# Side-chain changes in a nanobody against a SIR2-like domain-containing protein

The target was a SIR2-like domain-containing protein from Bacillaceae.

Target sequence: MSNIEKIDRLIQSLIEEVPTLDTGFAIIDKYVKSIDESVDLGHFRNQLADSYKPFEDWLNRLLEKEKVPKAILAFNIGLFESEDYIQLYITGSTEWEINDDHWAANNDYFPEGRYPDISLYSELYNLLNENFYLGLFLTISSTITYTNTYLLEHSSRFSKGVIFATGFDDGDLYNFAKKTEETITVPT

Starting nanobody, numbered sequentially rather than by an antibody scheme: EVQLVESGGGLVQPGGSLRLSCAASGVTGDITRTGWFRQAPGKGREFVATHYDTPTTNRTNYADSVKGRFTISRDNAGNSVYLQMNSLRAEDTAVYYCLFRIKPPGVSLPGDNYWGQGTQVTVSS

Predicted complex (target, then binder):
């Protein structure tokens, strides 16, 4: 099993644990240590804790100023790697299928403010250049952790049944959350 | 096993042209990113050109220092990537490395990076 296949399996396992800011670091650290016990995530822990407020503030302002159309069924909390940075963004689609990622190219919700500046992702870009697989894992897992936290704290902003996915543009999507009445579940 | 074979380097005078080639064999998956990087003596590796080709992304990026002079292209059928280098300058002297990013079947991450062995480009009068 290649390194990329091992990391992919760990992300799938992490999704099942529904990490939030309260629990997410411990879950992430457990999986990283399962591959390499010597990795010190102390700096990452602080960055993860510190950058949630900017993430929350971004979504609060965005969703207030650029209202989500009622027909949106899924959000892509997307990532792309540039030569100089990792860019987080959000789009939404009126279509969703669990085994077909083409819905993420539907720009049915395509807000002007879809590109935040969140310092965690600058740090993750630096890490990606130092340790590619660790950088990929921490980027995906941080995005899942932040989005789950936001969903639980701000659940009224989203319709019941809406799907959340993340992933790098040069990969496929992880469908990691489905909004229920008062909590979230992993989509099936 | 994935193997990358680079060719096309050499000695050229300023203002001249070269075409670098990189062919991949043993690919079992989707090639999601291709590119060229270079390393001059005593310096770190620097980005030259990349091409992303995925269902949601088709874009090409160039370093500012080569924009307008270099062109990346890909042979879709042959799993080959090329770098056409025009108007060469002394500062383009470096070892050039190709990059293939290959996503195995059933993986949602971007894939594994594979690097060529490097080909020398020397621009000198």

Nothing was measured in the laboratory: all structures and effects on binding are computational predictions.

## P110F

The change P110F, in the binder's CDR3, was predicted to be strongly deleterious relative to the starting design. The proline had rested against target L136, on a helix, and the target loop residues F168 and D170. With phenylalanine, the binder could not be placed reliably. A rigid aromatic ring may have been too bulky for this site, or the loop may have missed the backbone constraint of proline. The starting design remained the running best.

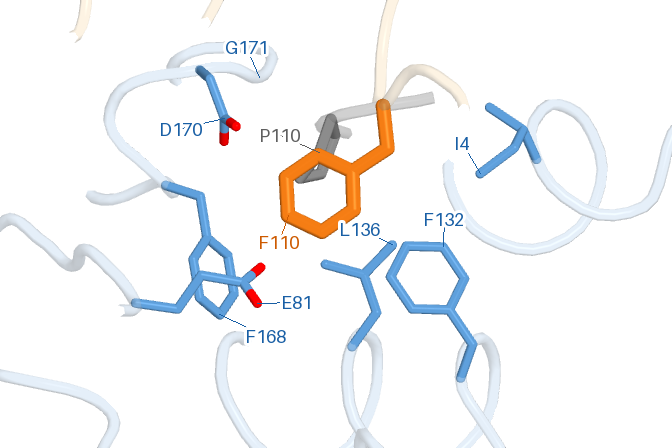
P110F near target F132, L136, F168 and D170, with the old side chain in gray, the new one in orange and target residues in blue. Dashes in these pictures mark polar contacts in a single prediction; the description keeps to bonds found in a majority of the models.

## S108K

With S108K, also in CDR3, the modelled interface improved. The serine lay against target D172 and Y174, and its backbone formed hydrogen bonds with target D8 and the backbone of D172. Lysine kept all of these contacts and added a hydrogen bond to the backbone of target L173. Its longer reach probably accounted for the gain. A positive charge may also suit these acidic surroundings, although no salt bridge appeared. This variant became the running best.

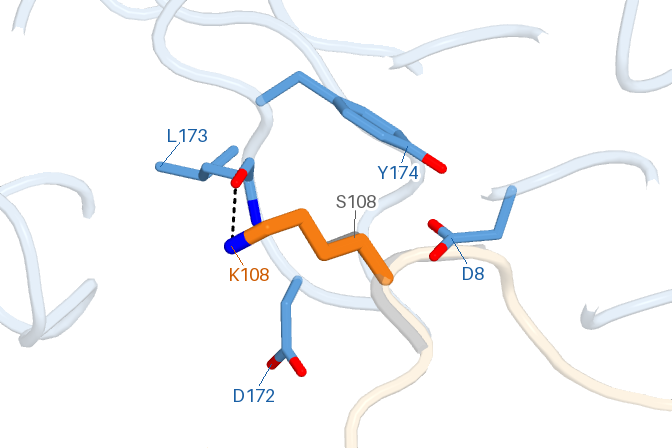
S108K beside target D8, D172, L173 and Y174.

## R101F + P110M

The CDR3 pair R101F + P110M had a large negative predicted effect. Binder R101 had formed salt bridges with target E81 and D170 and touched F132, while binder P110 met target L136, F168 and D170. The variant's position on the target was uncertain, so its contacts could not be read. Phenylalanine cannot pair with carboxylates, which offered a plausible explanation, but this variant did not separate the two changes. Neither was kept.

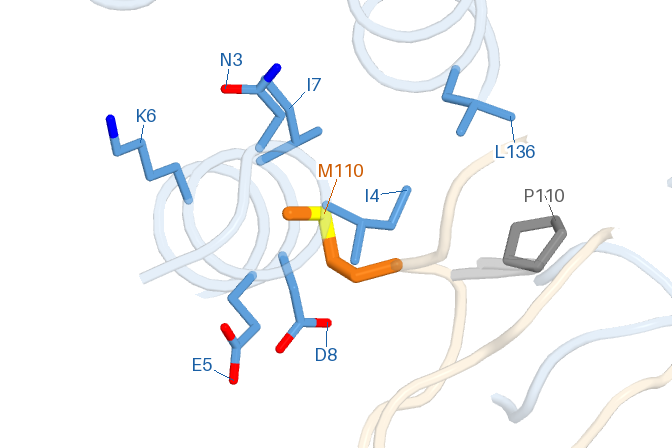
P110M with the variant laid onto the earlier design's pose, showing target I4, E5, I7, D8 and L136.

## V107N

The modelled interaction got much weaker with V107N. This CDR3 valine had sat against I4, E5 and D8 of the target's N-terminal helix, and the asparagine variant had no dependable binding geometry. Although two of those neighbours are acidic, the result suggested that the position relied on a compact nonpolar side chain fitting the helix surface. An amide there would shed water without necessarily finding a hydrogen-bond partner. Valine was retained.

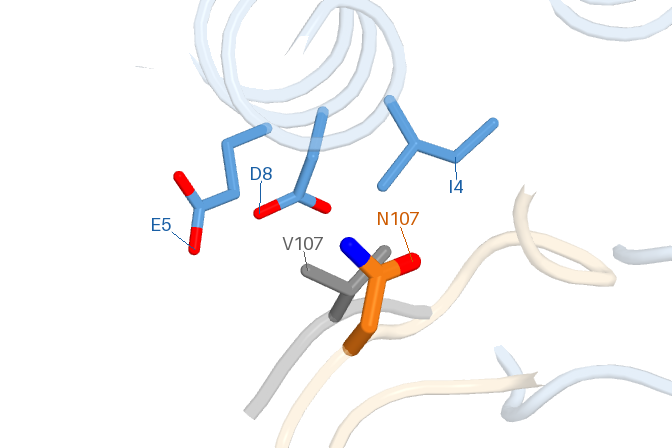
V107N next to target I4, E5 and D8.

## K103L

Under K103L, the modelled interface deteriorated sharply. The CDR3 lysine had formed a salt bridge with target D172 and touched G171, whereas leucine made no lasting contact with the target. Binder L109 gained a contact with target L136, but this did not compensate. The acidic target loop appeared to need a long, positively charged partner here, and the change was dropped.

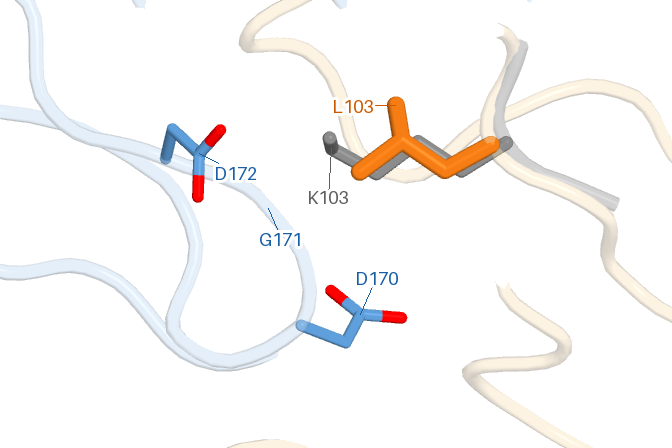
K103L by target D170, G171 and D172.

## L109H

L109H proved highly deleterious in the prediction. This CDR3 leucine had occupied a hydrophobic site between I4, I7, D8 and I11 of the target helix and Y174 on a target strand. With histidine, no trustworthy complex was obtained. A flat, polar imidazole was probably a poor substitute for a branched hydrocarbon among the isoleucines. The S108K design stayed the running best.

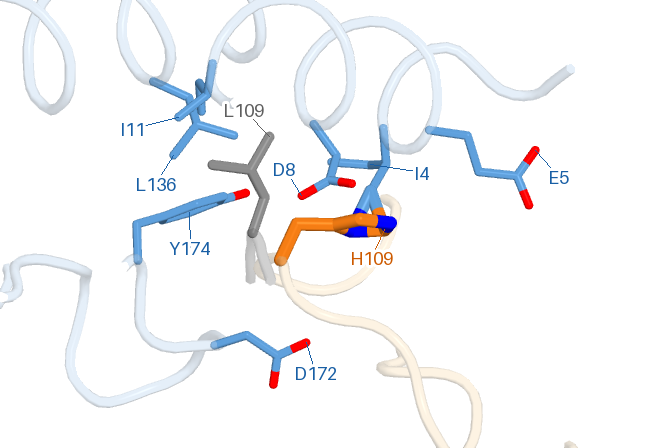
L109H with target I4, D8, I11, L136 and Y174.

## R33H + L109F

For R33H + L109F, in CDR1 and CDR3 respectively, the predicted effect was strongly negative. Binder R33 had formed salt bridges with target E81 and E83, whereas histidine only leaned against target D170. Phenylalanine at binder position 109 kept the leucine's contacts with the target helix, reached target Y133, L136 and I140, and made backbone hydrogen bonds to D8 and Y174. Elsewhere, binder T32 engaged target D170, but the hydrogen bond from binder T50 to target E83 disappeared.

The wider hydrophobic contact therefore did not rescue the pair. Lost charge pairing was a likely cost, though crowding by the larger ring could not be excluded. Both changes were discarded.

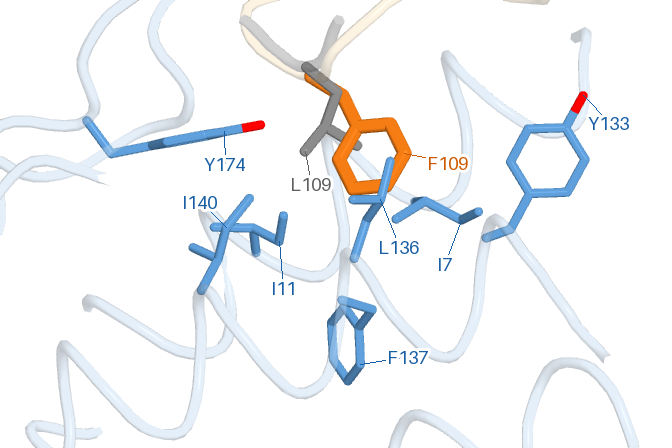
L109F among target I7, I11, Y133, L136, I140 and Y174.

## T50Y + K103L

Combining T50Y in CDR2 with K103L in CDR3 made the modelled interaction far weaker. Binder T50 had been hydrogen-bonded to target E83, and binder K103 had paired with target D172. No well-defined arrangement emerged for the variant. Because K103L alone had already caused a large predicted loss, the result said little about whether tyrosine fitted at position 50. The running best was unchanged.

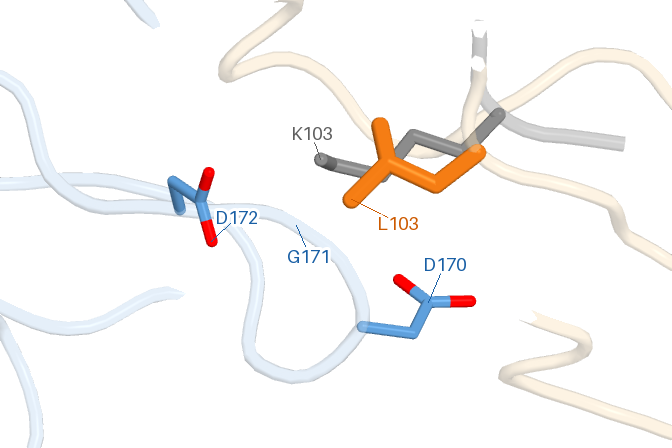
K103L, from the T50Y + K103L variant, near target D170, G171 and D172.

## T50E

T50E was predicted to be roughly neutral. The threonine's hydrogen bond to target E83 gave way to one between the glutamate and the backbone of that residue. Binder R33 lost its salt bridge with E83, while binder L109 gained contact with target L136. A carboxylate beside an acidic loop might have been expected to cost more, but the alternative hydrogen bond may have offset the penalty. With no clear gain, threonine was kept.

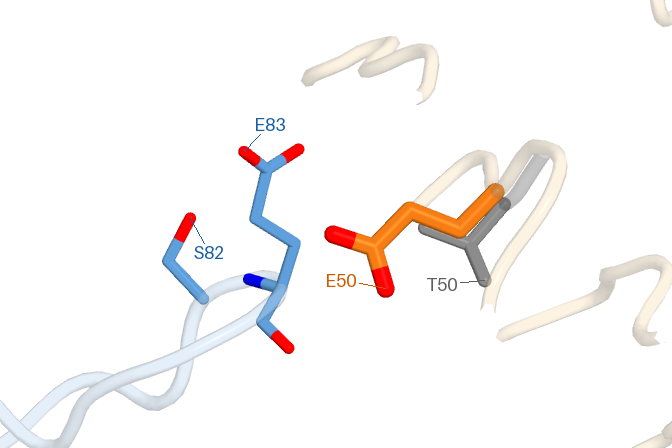
T50E alongside target S82 and E83.

## D53G + P110M

The modelled interface improved with D53G + P110M. In CDR2, neither the aspartate nor the glycine at position 53 touched the target consistently. In CDR3, methionine preserved the proline's contacts with target L136, F168 and D170 and extended to F132. Binder R33 gained a salt bridge with target D170 and a hydrogen bond to the backbone of E81. Binder Y52 came to rest on target F80, while it and binder T54 left D170, and binder L109 lost its side-chain contact with target Y174.

Flexible methionine may have filled the hydrophobic site in a way that rigid phenylalanine could not. Glycine may have let CDR2 resettle, and it removed a negative charge from a binder facing an acidic surface. Neither change could be credited alone, although the result made R101F the likelier source of the earlier loss with R101F + P110M. Both changes joined S108K in the new running best.

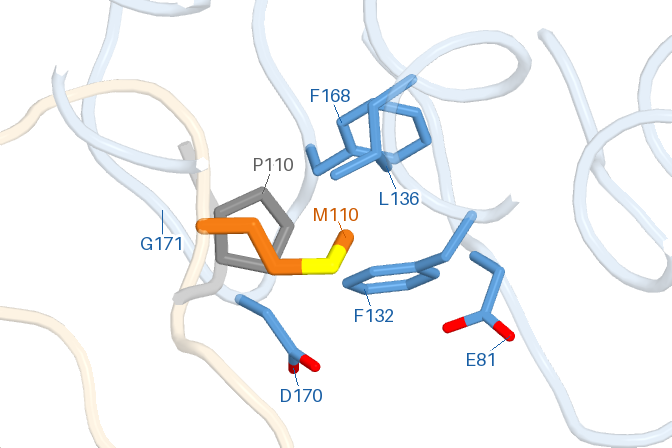
P110M, from the D53G + P110M variant, with target F132, L136, F168 and D170.

## Y52P

The predicted effect of Y52P was negative. In the running best, this CDR2 tyrosine lay against target F80 and hydrogen-bonded to E83, but proline maintained no contact with the target. Binder N58 picked up a contact with F80, while binder R59 lost both F80 and its salt bridge with target D169. Removing the ring and hydroxyl, together with proline's backbone restriction, probably disturbed the surrounding loop. The change was not adopted.

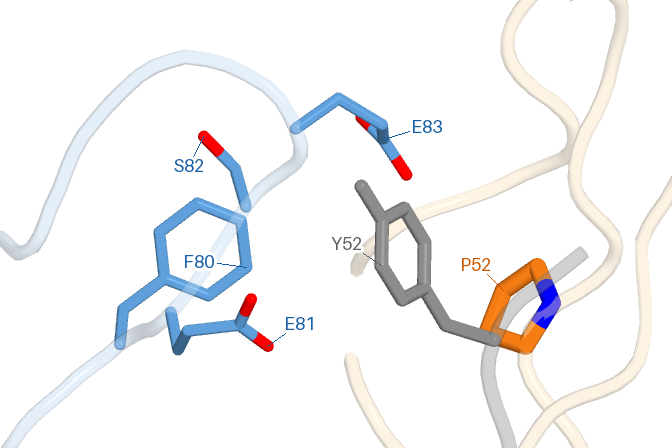
Y52P beside target F80, E81, S82 and E83.

## K103R + V107Q

Together, the CDR3 changes K103R + V107Q were predicted to be severely deleterious. Arginine kept the salt bridge with target D172 but lost the lysine's contact with G171. Glutamine touched target I4 in place of the valine's E5 and D8. Farther away, binder R33 and T50 lost their bonds to target E83, and binder D64 came close to that like-charged residue.

These distant effects suggested that the binder had shifted. The outcome agreed with the poor showing of an amide in V107N, but a contribution from K103R remained possible. Neither change was carried forward.

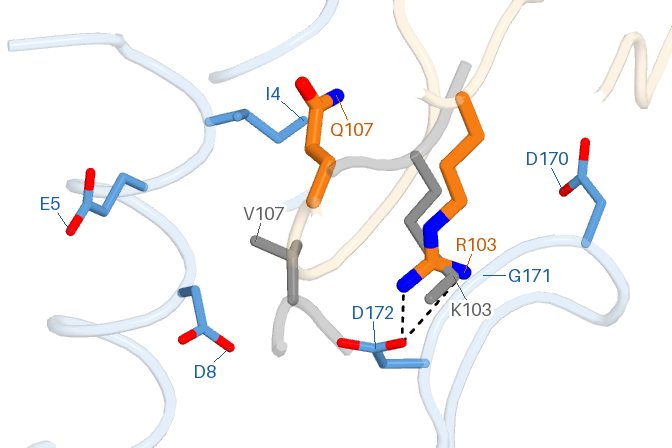
K103R + V107Q with target I4, E5, D8, D170, G171 and D172.

## K108R + M110P

With K108R + M110P, which restored the original CDR3 proline, the modelled interaction got weaker. Arginine reproduced the lysine's contacts and also lay against target L173. Proline gave up the methionine's contact with target F132. Binder L109 regained target Y174 but lost F168 and its backbone hydrogen bond to D8, and binder K103 left target G171.

Since arginine preserved the local bonding, the loss was consistent with methionine being the better occupant of position 110, although the pair did not establish this. K108 and M110 were retained.

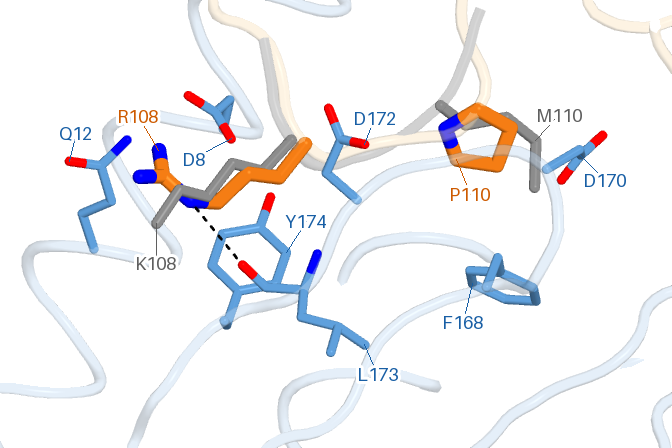
K108R + M110P with target D8, F168, D170, D172, L173 and Y174.

## R33K

The modelled interface deteriorated markedly with R33K. The CDR1 arginine had formed salt bridges with target E81, E83 and D170 and a hydrogen bond to the E81 backbone. Lysine kept only the salt bridges with the glutamates. Binder Y52 and R59 also lost target F80, and R59 lost its pairing with target D169.

Positive charge alone was thus insufficient in the prediction. The broad guanidinium group, which can donate hydrogen bonds in several directions, probably linked the target's acidic segments in a way that lysine could not. Arginine stayed.

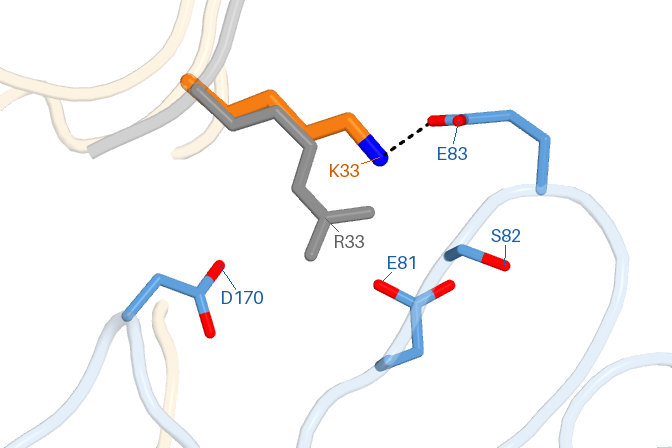
R33K near target E81, E83 and D170.

## R33N + T50V

R33N + T50V, spanning CDR1 and CDR2, had a strongly negative predicted effect. Binder R33 had engaged target E81, E83 and D170, and binder T50 had both touched and hydrogen-bonded to E83. The variant could not be positioned with any certainty. Asparagine lacks arginine's charge and reach, and valine lacks threonine's hydroxyl. Given R33K, the loss of arginine may have been enough, leaving the effect of valine unresolved. The pair was rejected.

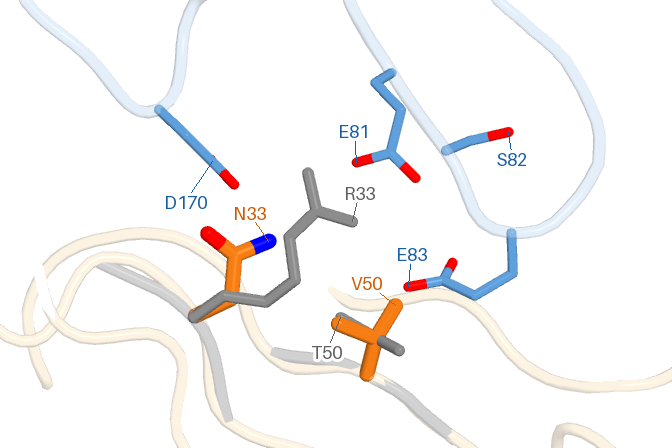
R33N + T50V with the variant laid onto the earlier design's pose, showing target E81, E83 and D170.

## D53G + S108K + P110M

The best design overall carried D53G + S108K + P110M. Its modelled interface was much improved over the start and was predicted with confidence.

Final sequence: EVQLVESGGGLVQPGGSLRLSCAASGVTGDITRTGWFRQAPGKGREFVATHYGTPTTNRTNYADSVKGRFTISRDNAGNSVYLQMNSLRAEDTAVYYCLFRIKPPGVKLMGDNYWGQGTQVTVSS

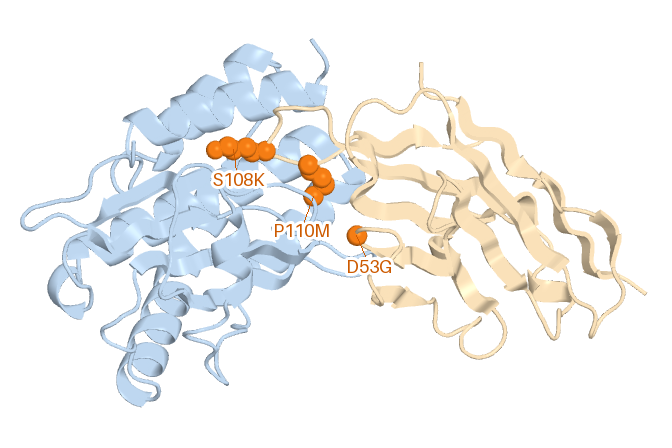
The whole final complex, with the target in pale blue, the binder in pale orange and side chains that differ from the start as orange spheres.

## What the predictions favored

Against the target's acidic residues, the predictions favored long basic side chains. Binder position 33 needed arginine specifically, to span target E81, E83 and D170, and K103 supplied the partner for target D172. Binder R101 paired with target E81 and D170, though it was never changed alone. Lysine was preferred to serine at binder position 108, where it reached the backbone of target L173.

Against the target's helices and nearby aromatic residues, they favored aliphatic side chains in CDR3: V107 on the N-terminal helix, L109 by target I7, I11 and L136, and probably M110 by target F132, L136 and F168. In CDR2, Y52 supplied a ring for target F80 and a hydrogen bond to E83, while position 50 accepted threonine or glutamate. Glycine at position 53 was supported only in combination with P110M.

The changes to avoid, according to the predictions, were replacing R33 even with lysine, removing the charge at 103, putting polar side chains at 107 or 109, and introducing phenylalanine at 110 or proline at 52.